User: The target is an HDOD domain-containing protein from the bacterial candidate phyla: MNKQEMKFWARMFENTPNMPPELMQGWIDNPKALKKILSGLVPTETHLTSLTSLSVASNIANPYDFFKTSEGLSTSLGFDLNLLSQATRGRVLLKTIIGYADLVQVASDAEVGSELPEDYVFEDVDTYLAHLATLIRGQLDGKSGVLLNNANANIFYVRVNGEVFVVSIRWSIRENMWQCRMSHLNTGVWGVGNRVFSATAA

The starting binder is an 85-residue minibinder: SIVKPLPSDDGKTVKLPRDKNGNYMIQDADTGKYVYLTDKQVAAIAALPEVVLVVDKNGIPVARPKDPNKLITQDILDKIGEAVK

Backbone model:
């Protein structure tokens, strides 16, 4: 035990409240409950920055065609089969206020979701694809904007046929294009500096 | 688990960042997510004759070619992916 740890323990001893012997024995006999109380000494760190509001005004002639025919992007098999295949609308004309935040710690999808607004999942495939197309179209050459262009992921949660999937959008410097990918929820973790989007701003 | 390693932006390295507990991770190119590596898997990458494990200028562990000026080839990416199977 180092000098700092010894000093900390001494302060803990000095500040333990007087309690009846039966109560003290209760803590001795229930070390997990004691550990839970003591865990409050360690601050809980959040995984996300504060949420930033973003207005997305979409006018996309056909969301499906945008992702199938645009030269500045590519889509993975999973994105095509699970998400793009479900697009059914022609023109989507819609303005929505969405949110985004950046990861400051490594986080699972569950940890991310716990820190986003309750309605953070994009519930409609056609409108999600239209908003995504709008963002990509504004940055087709990989210029700076709301989508990170530094090889970090831009992360979206989308419900498709009752199941929530994770969509990741990343600029590839090597291929000079946006890469649109999809994965199942709660596989792996997200790294620091990735950007996560919420269907709602608050 | 199958991982297709994602090269760094400059194409010279594959990053192997550590979480706050010191566990190594590797980014999968197909999902963009990190997958945790065991000590055995990290050792397997380090054993590849084509690569070295070093710490970059930002304190991030990386796998790179022995010649620091060379780009990571697809062959090296494939060997790293095979090593972590």
């Amino acid at each position: 035990m180092n000098k700092q740890e010894m000093k900390f323990w001494a302060r803990m001893f000095e500040n333990t409240p007087n309690m009846p012997p039966e109560l003290m024995q209760g803590w001795i006999d229930n070390p997990k409950a004691l550990k839970k109380i003591l865990s409050g000494l360690v601050p809980t760190e959040t995984h996300l920055t504060s949420l930033t509001s973003l207005s997305v005004a979409s006018n996309i002639a056909n969301p499906y065609d945008f992702f199938k025919t645009s030269e500045g992007l590519s889509t993975s098999l999973g994105f095509d089969l699970n998400l793009l295949s479900q697009a059914t609308r022609g023109r989507v004309l819609l303005k929505t206020i969405i949110g985004y935040a950046d990861l400051v710690q490594v986080a699972s999808d569950a940890e991310v979701g716990s820190e986003l607004p309750e309605d953070y999942v994009f519930e409609d495939v056609d409108t999600y694809l239209a908003h995504l197309a709008t963002l990509i179209r504004g940055q087709l050459d990989g210029k700076s904007g709301v989508l990170l262009n530094n090889a970090n992921a831009n992360i979206f949660y989308v419900r498709v046929n009752g199941e929530v999937f994770v969509v990741s959008i990343r600029w590839s410097i090597r291929e000079n294009m946006w890469q649109c990918r999809m994965s199942h929820l709660n596989t792996g973790v997200w790294g620091v500096g990735n950007r996560v989007f919420s269907a709602t701003a608050a | 688990s199958i991982v297709k390693p994602l090269p760094s932006d400059d194409g010279k390295t594959v990053k192997l960042p550590r979480d706050k507990n010191g566990n190594y991770m590797i980014q999968d190119a197909d999902t963009g997510k990190y997958v945790y590596l065991t000590d055995k898997q990290v050792a397997a990458i380090a054993a590849l004759p084509e690569v070295v494990l070093v710490v970059d200028k930002n304190g991030i562990p990386v796998a790179r070619p022995k010649d620091p000026n060379k780009l990571i080839t697809q062959d090296i990416l494939d060997k790293i992916g095979e090593a972590v199977k």

Where does it sit?

Model: On target strands carrying S168, R170, R181 and S183, and on nearby loops that include V106, I173 and H184 through G191. The binder's second strand pairs with the backbone of target V189, while its loops reach toward V106, R170 and I173. All structures and binding effects here are computed and would need confirming by experiment.

User: Binder G32, in the second strand, only grazes target W190. I need a design at least as good as the start. Does G32D clear that bar?

Model: Yes, it is predicted to surpass it by far, becoming the running best. D32 forms a salt bridge with target R170 and hydrogen-bonds to S168, lying against both. Binder T31 and K33 each give up a hydrogen bond, but placing an acid beside the arginine probably outweighs that.

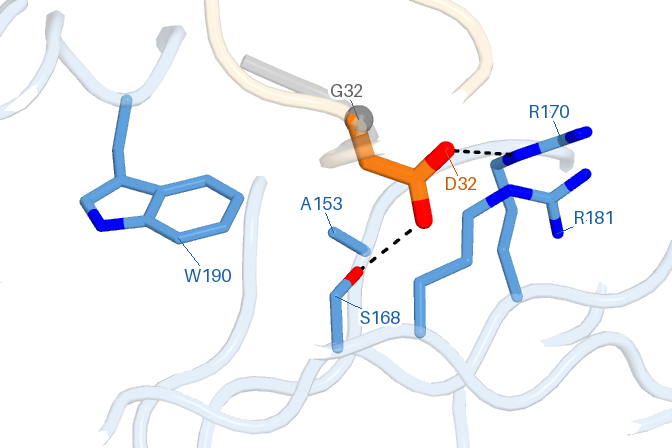
G32D near target S168 and R170, with the old side chain gray, the new one orange and target residues blue. Each close-up shows one of several predicted models, with close polar atoms joined by dashes; only those that persist from model to model count as bonds in the text.

User: Binder N21 has no steady contact, A29's backbone bonds to target R181, T31 rests on S183, and Y34 pairs with V189 and covers G191. Estimate whether N21Q, A29Q, T31E and Y34R together improve, impair or maintain binding.

Model: They likely impair it greatly. No reliable pose emerges, and the blame cannot be assigned to any single change.

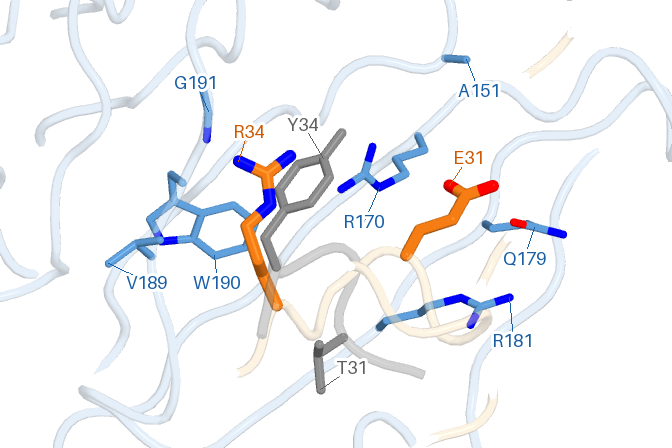
Y34R and T31E, with target R181, V189, W190 and G191.

User: Binder L6, in a loop, leans on target R170. Might L6K make this a weaker binder?

Model: Yes, weaker by prediction. K6 still lies against R170, but brings positive charge close to it, so repulsion is the likely cost.

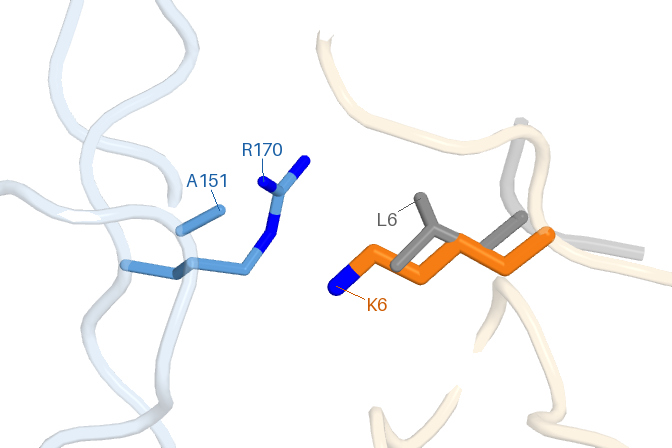
L6K beside target A151 and R170.

User: Binder K33, in the second strand, forms a salt bridge with target D109, hydrogen-bonds to S183, T187 and the H184 backbone, and lies along G188 and W190. Does K33S at least match the running best?

Model: No, it is predicted to fall short. S33 still touches G188 and W190 but loses the salt bridge and hydrogen bonds, presumably because it is short and uncharged.

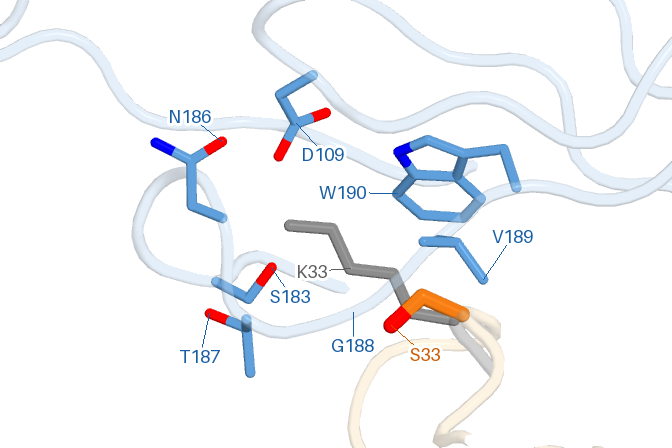
K33S among target D109, S183, T187 and W190.

User: Binder D32 engages target S168 and R170, while V35, on the same strand, has no steady contact. What is your estimate for D32G with V35N?

Model: Binding likely suffers greatly, with no dependable pose. Undoing the earlier gain probably hurts, but the start has a pose with G32, so V35N may also disturb the strand.

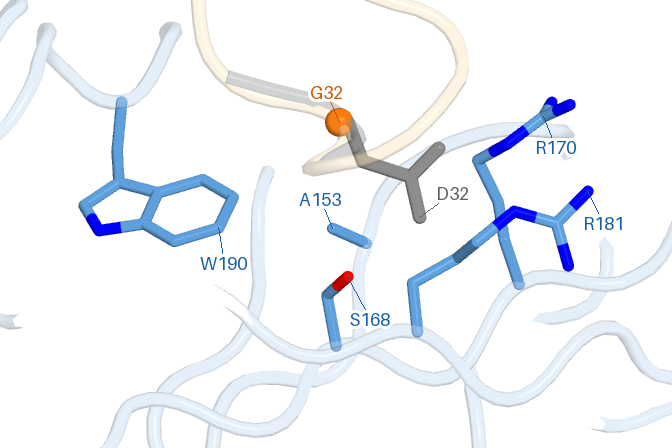
D32G near target S168, R170 and W190.

User: Binder L6 leans on target R170, and loop residue A29 bonds to R181 through its backbone. Would L6M with A29Y weaken binding?

Model: No, it is predicted to be stronger, and this becomes the running best. M6 keeps the R170 contact. Y29 keeps the backbone bond, rests on R181, and adds hydrogen bonds to E175, Q179 and R181. A ring with a polar tip plausibly suits that patch, though neither change is tried alone.

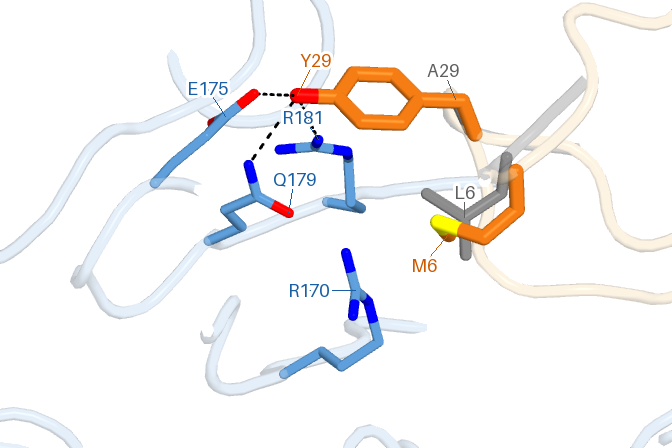
A29Y and L6M, with target R170, E175, Q179 and R181.

User: Binder K33 reaches target D109 and the stretch from S183 to W190. Does K33P hold up to the running best?

Model: No, it is predicted to fall far short, without a trustworthy pose. Proline removes the charged tip, as serine does, and may also distort the strand next to Y34's backbone pairing.

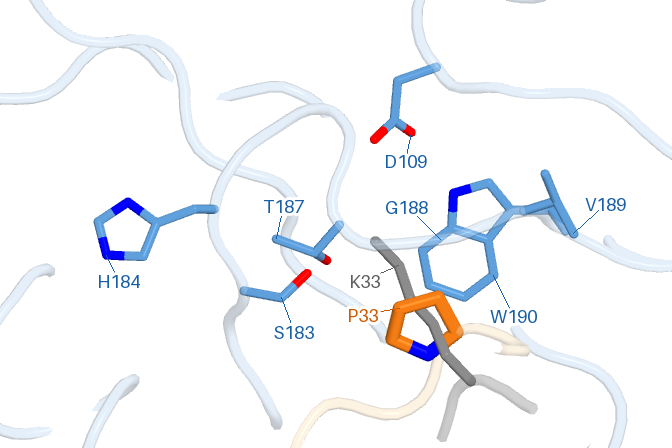
K33P among target D109, S183, H184 and W190.

User: Binder S8, in a loop, brushes target R174, and D32 holds S168 and R170. Do S8Q and D32L improve, impair or maintain binding?

Model: They likely impair it. Q8 still only brushes R174. L32 sits against A153 and R170 without the polar bonds, and binder Y29 loses its bond to Q179. Binder D9 picks up a salt bridge with R170, apparently an inadequate substitute, though the two changes are not separated.

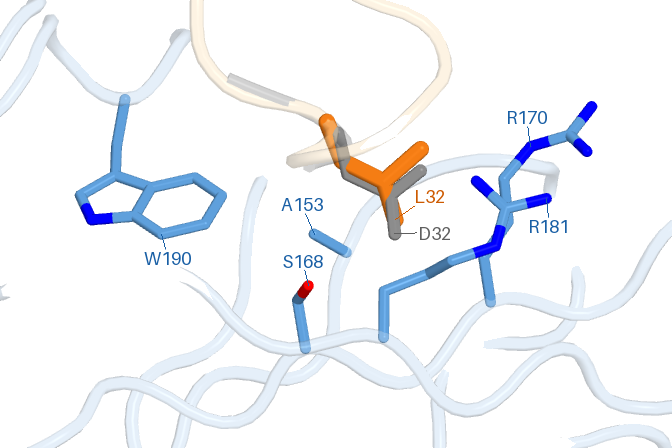
D32L near target A153, S168 and R170.

User: Binder D9 rests on target I173, D19 grazes V106, T31 touches S183, and D32 holds S168 and R170. I wonder whether D9L, D19I, T31Q and D32E make a weaker binder.

Model: Yes, far weaker in the prediction, with no reliable pose. E32 keeps the charge and may be too long, but the other changes could equally be responsible.

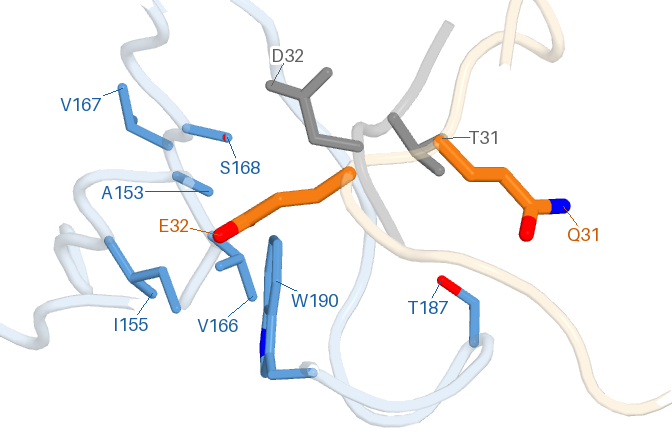
D32E and T31Q, with the variant laid onto the earlier design's pose, near target S168, T187 and W190.

User: Binder M6 lies against target R170. Is M6Y at least as good as the running best?

Model: No, it is expected to fall short. Y6 keeps the contact and even hydrogen-bonds to R170, so the contacts do not explain the loss. A rigid ring may fit less comfortably than a flexible chain.

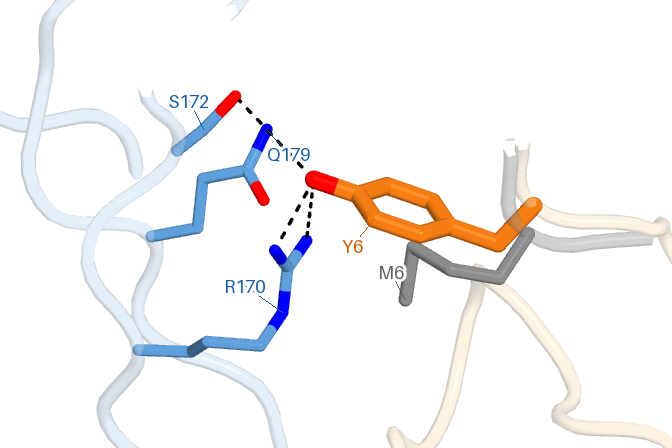
M6Y beside target R170, S172 and Q179.

User: Binder D9, in the same loop, rests on target I173. Estimate the effect of D9Y.

Model: It likely impairs binding greatly. Y9 spreads over N150, A151 and I173, while binder K20 loses a hydrogen bond to Q105. The bulk may shift the binder, or the negative charge near R170 may be missed.

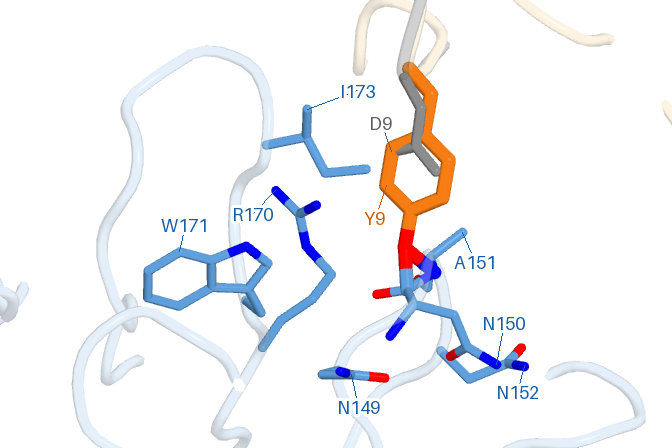
D9Y among target N150, A151, R170 and I173.

User: In the binder's loops, V3 and E50 have no steady contact, K20 forms a salt bridge with target E45 and bonds to Q105, and D30 grazes R181. Do V3I, K20Q, D30N and E50G weaken binding?

Model: No, predicted binding is stronger, and this is the new running best. Q20 gives up E45 to lie on Q105 and hydrogen-bond to the V106 backbone, while binder D19 settles against V106. N30 only skims R181 and M182, and I3 and G50 make no steady contact. A closer fit around V106 may help, but no change is isolated.

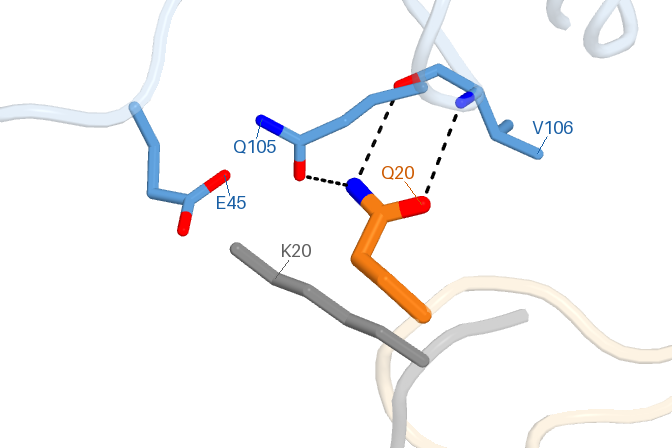
K20Q near target E45, Q105 and V106.

User: Binder N30 skims target R181 and M182, and T31 rests on S183. Does N30W with T31E meet the standard of the running best?

Model: No, it is predicted to fall far below it. W30 still scarcely makes contact, while E31 hydrogen-bonds to S183, H184 and T187. However, binder M6 leaves R170, P7 leaves R174, and Y29 loses E175. The pair seems to gain local bonds at the expense of the wider fit.

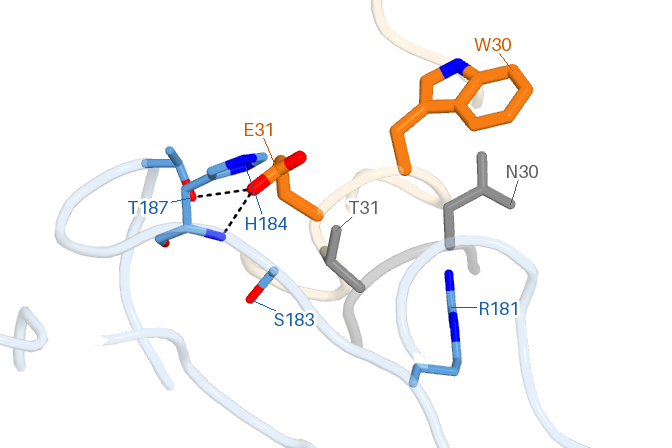
T31E and N30W, with target R181, S183, H184 and T187.

User: Binder Q20 lies on target Q105 and bonds to the V106 backbone. Does Q20W improve, impair or maintain binding?

Model: It likely impairs it. W20 sits against target G40 instead, and binder D19 loses V106. The large ring probably cannot fit where glutamine does.

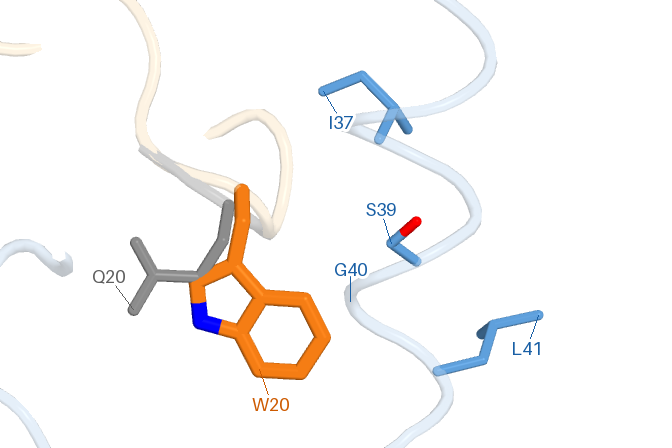
Q20W, with the old binder laid onto the new pose, near target S39, G40 and L41.

User: Binder D19, in the same loop, touches target V106. Would D19I give a weaker binder?

Model: Yes, it is modelled as weaker. I19 also touches V106, and a hydrophobic partner would seem to suit valine, so the contacts leave this unexplained. Aspartate may help shape the binder's loop.

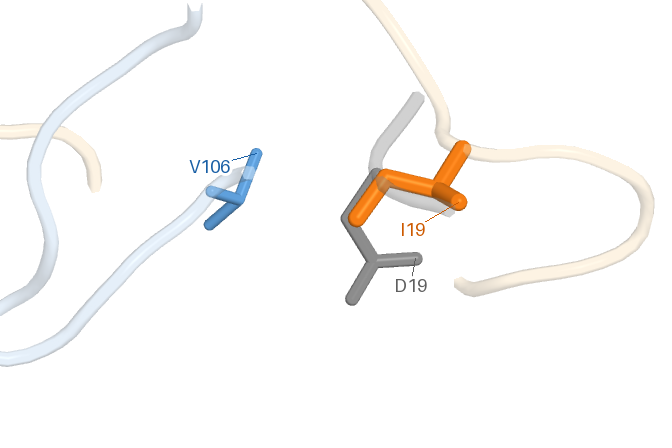
D19I beside target V106.

User: Binder D32 bonds to target S168 and forms a salt bridge with R170. Does D32Q equal or beat the running best?

Model: No, it is predicted to fall far short. Q32 keeps the S168 bond and lies against S168, R170 and R181, but loses the salt bridge. Binder D9 again pairs with R170 without rescuing the design. This suggests that the charge at 32 matters, perhaps along with aspartate's short reach.

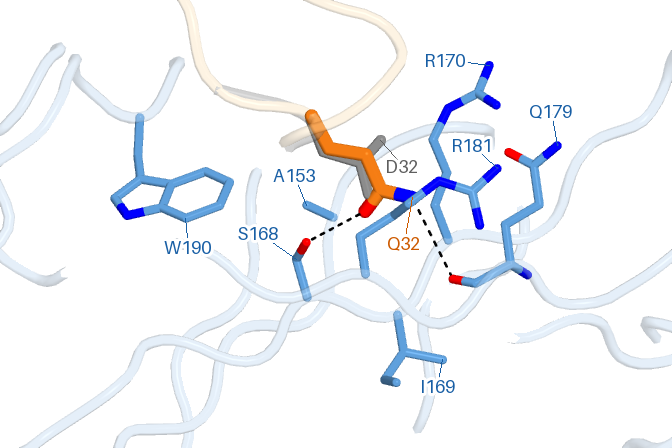
D32Q among target S168, R170 and R181.

User: Binder M6 leans on target R170, and Q20 engages Q105 and V106. What do you estimate for restoring the originals with M6L and Q20K?

Model: That likely impairs binding. L6 still touches R170. K20 regains the E45 salt bridge, but the Q105 and V106 contacts go, as does binder D19's contact with V106. As with Q20W, leaving that patch seems costly, though M6L may share the blame.

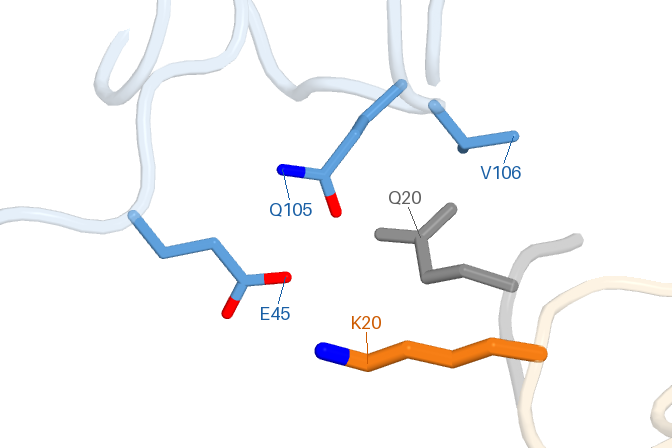
Q20K near target E45, Q105 and V106.

User: Binder Y34, in the second strand, pairs with the target V189 backbone and covers G191. Might Y34E weaken binding?

Model: Yes, it is predicted to be far weaker. E34 keeps the backbone pairing and touches V189, but no longer covers G191. Glycine leaves a flat surface that probably suits a ring better than a charged chain.

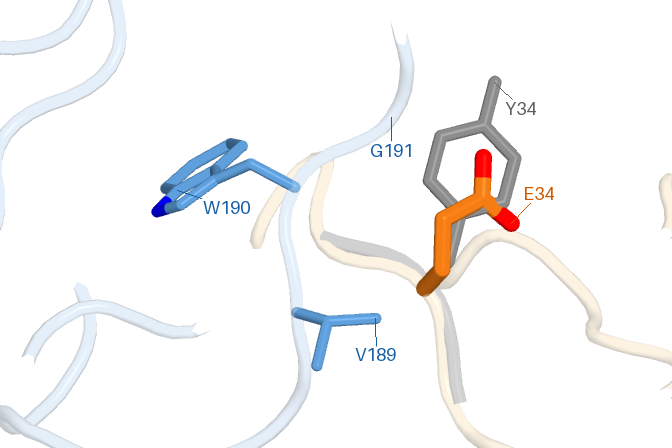
Y34E beside target V189, W190 and G191.

User: Which design comes out best overall?

Model: The one carrying V3I, L6M, K20Q, A29Y, D30N, G32D and E50G, which has a confident modelled interface and is predicted to bind far better than the start: SIIKPMPSDDGKTVKLPRDQNGNYMIQDYNTDKYVYLTDKQVAAIAALPGVVLVVDKNGIPVARPKDPNKLITQDILDKIGEAVK

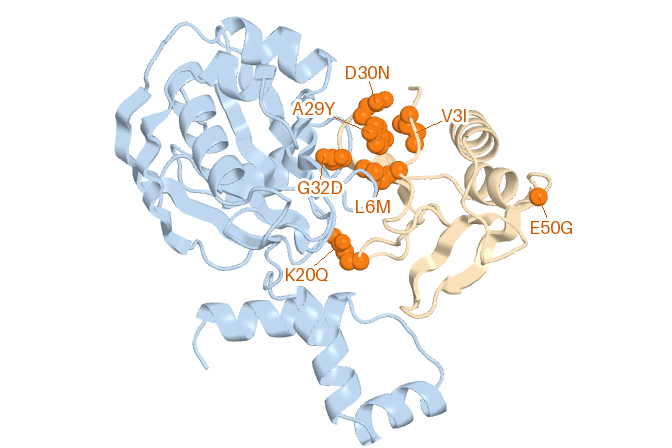
The whole final complex, with the target pale blue, the binder pale orange and side chains that differ from the start as orange spheres.

User: So what does this target want from a binder?

Model: The predictions favor an interface built on the binder's second strand: aspartate at 32 for target R170 and S168, lysine at 33 reaching D109 and the region around S183, and tyrosine at 34 pairing with V189 and covering G191.

Around that, they favor a flexible, uncharged side chain at 6 against R170, and keeping aspartate at 9 and 19. Tyrosine at 29, facing E175, Q179 and R181, and glutamine at 20, facing Q105 and V106, also appear helpful, though each arrives alongside other changes.

They disfavor positive charge at 6, bulky rings at 6, 9 or 20, losing the charge at 32 or 33, and replacing the ring at 34 with an acid. Added contacts alone are a poor guide, since several designs gain them while predicted binding falls.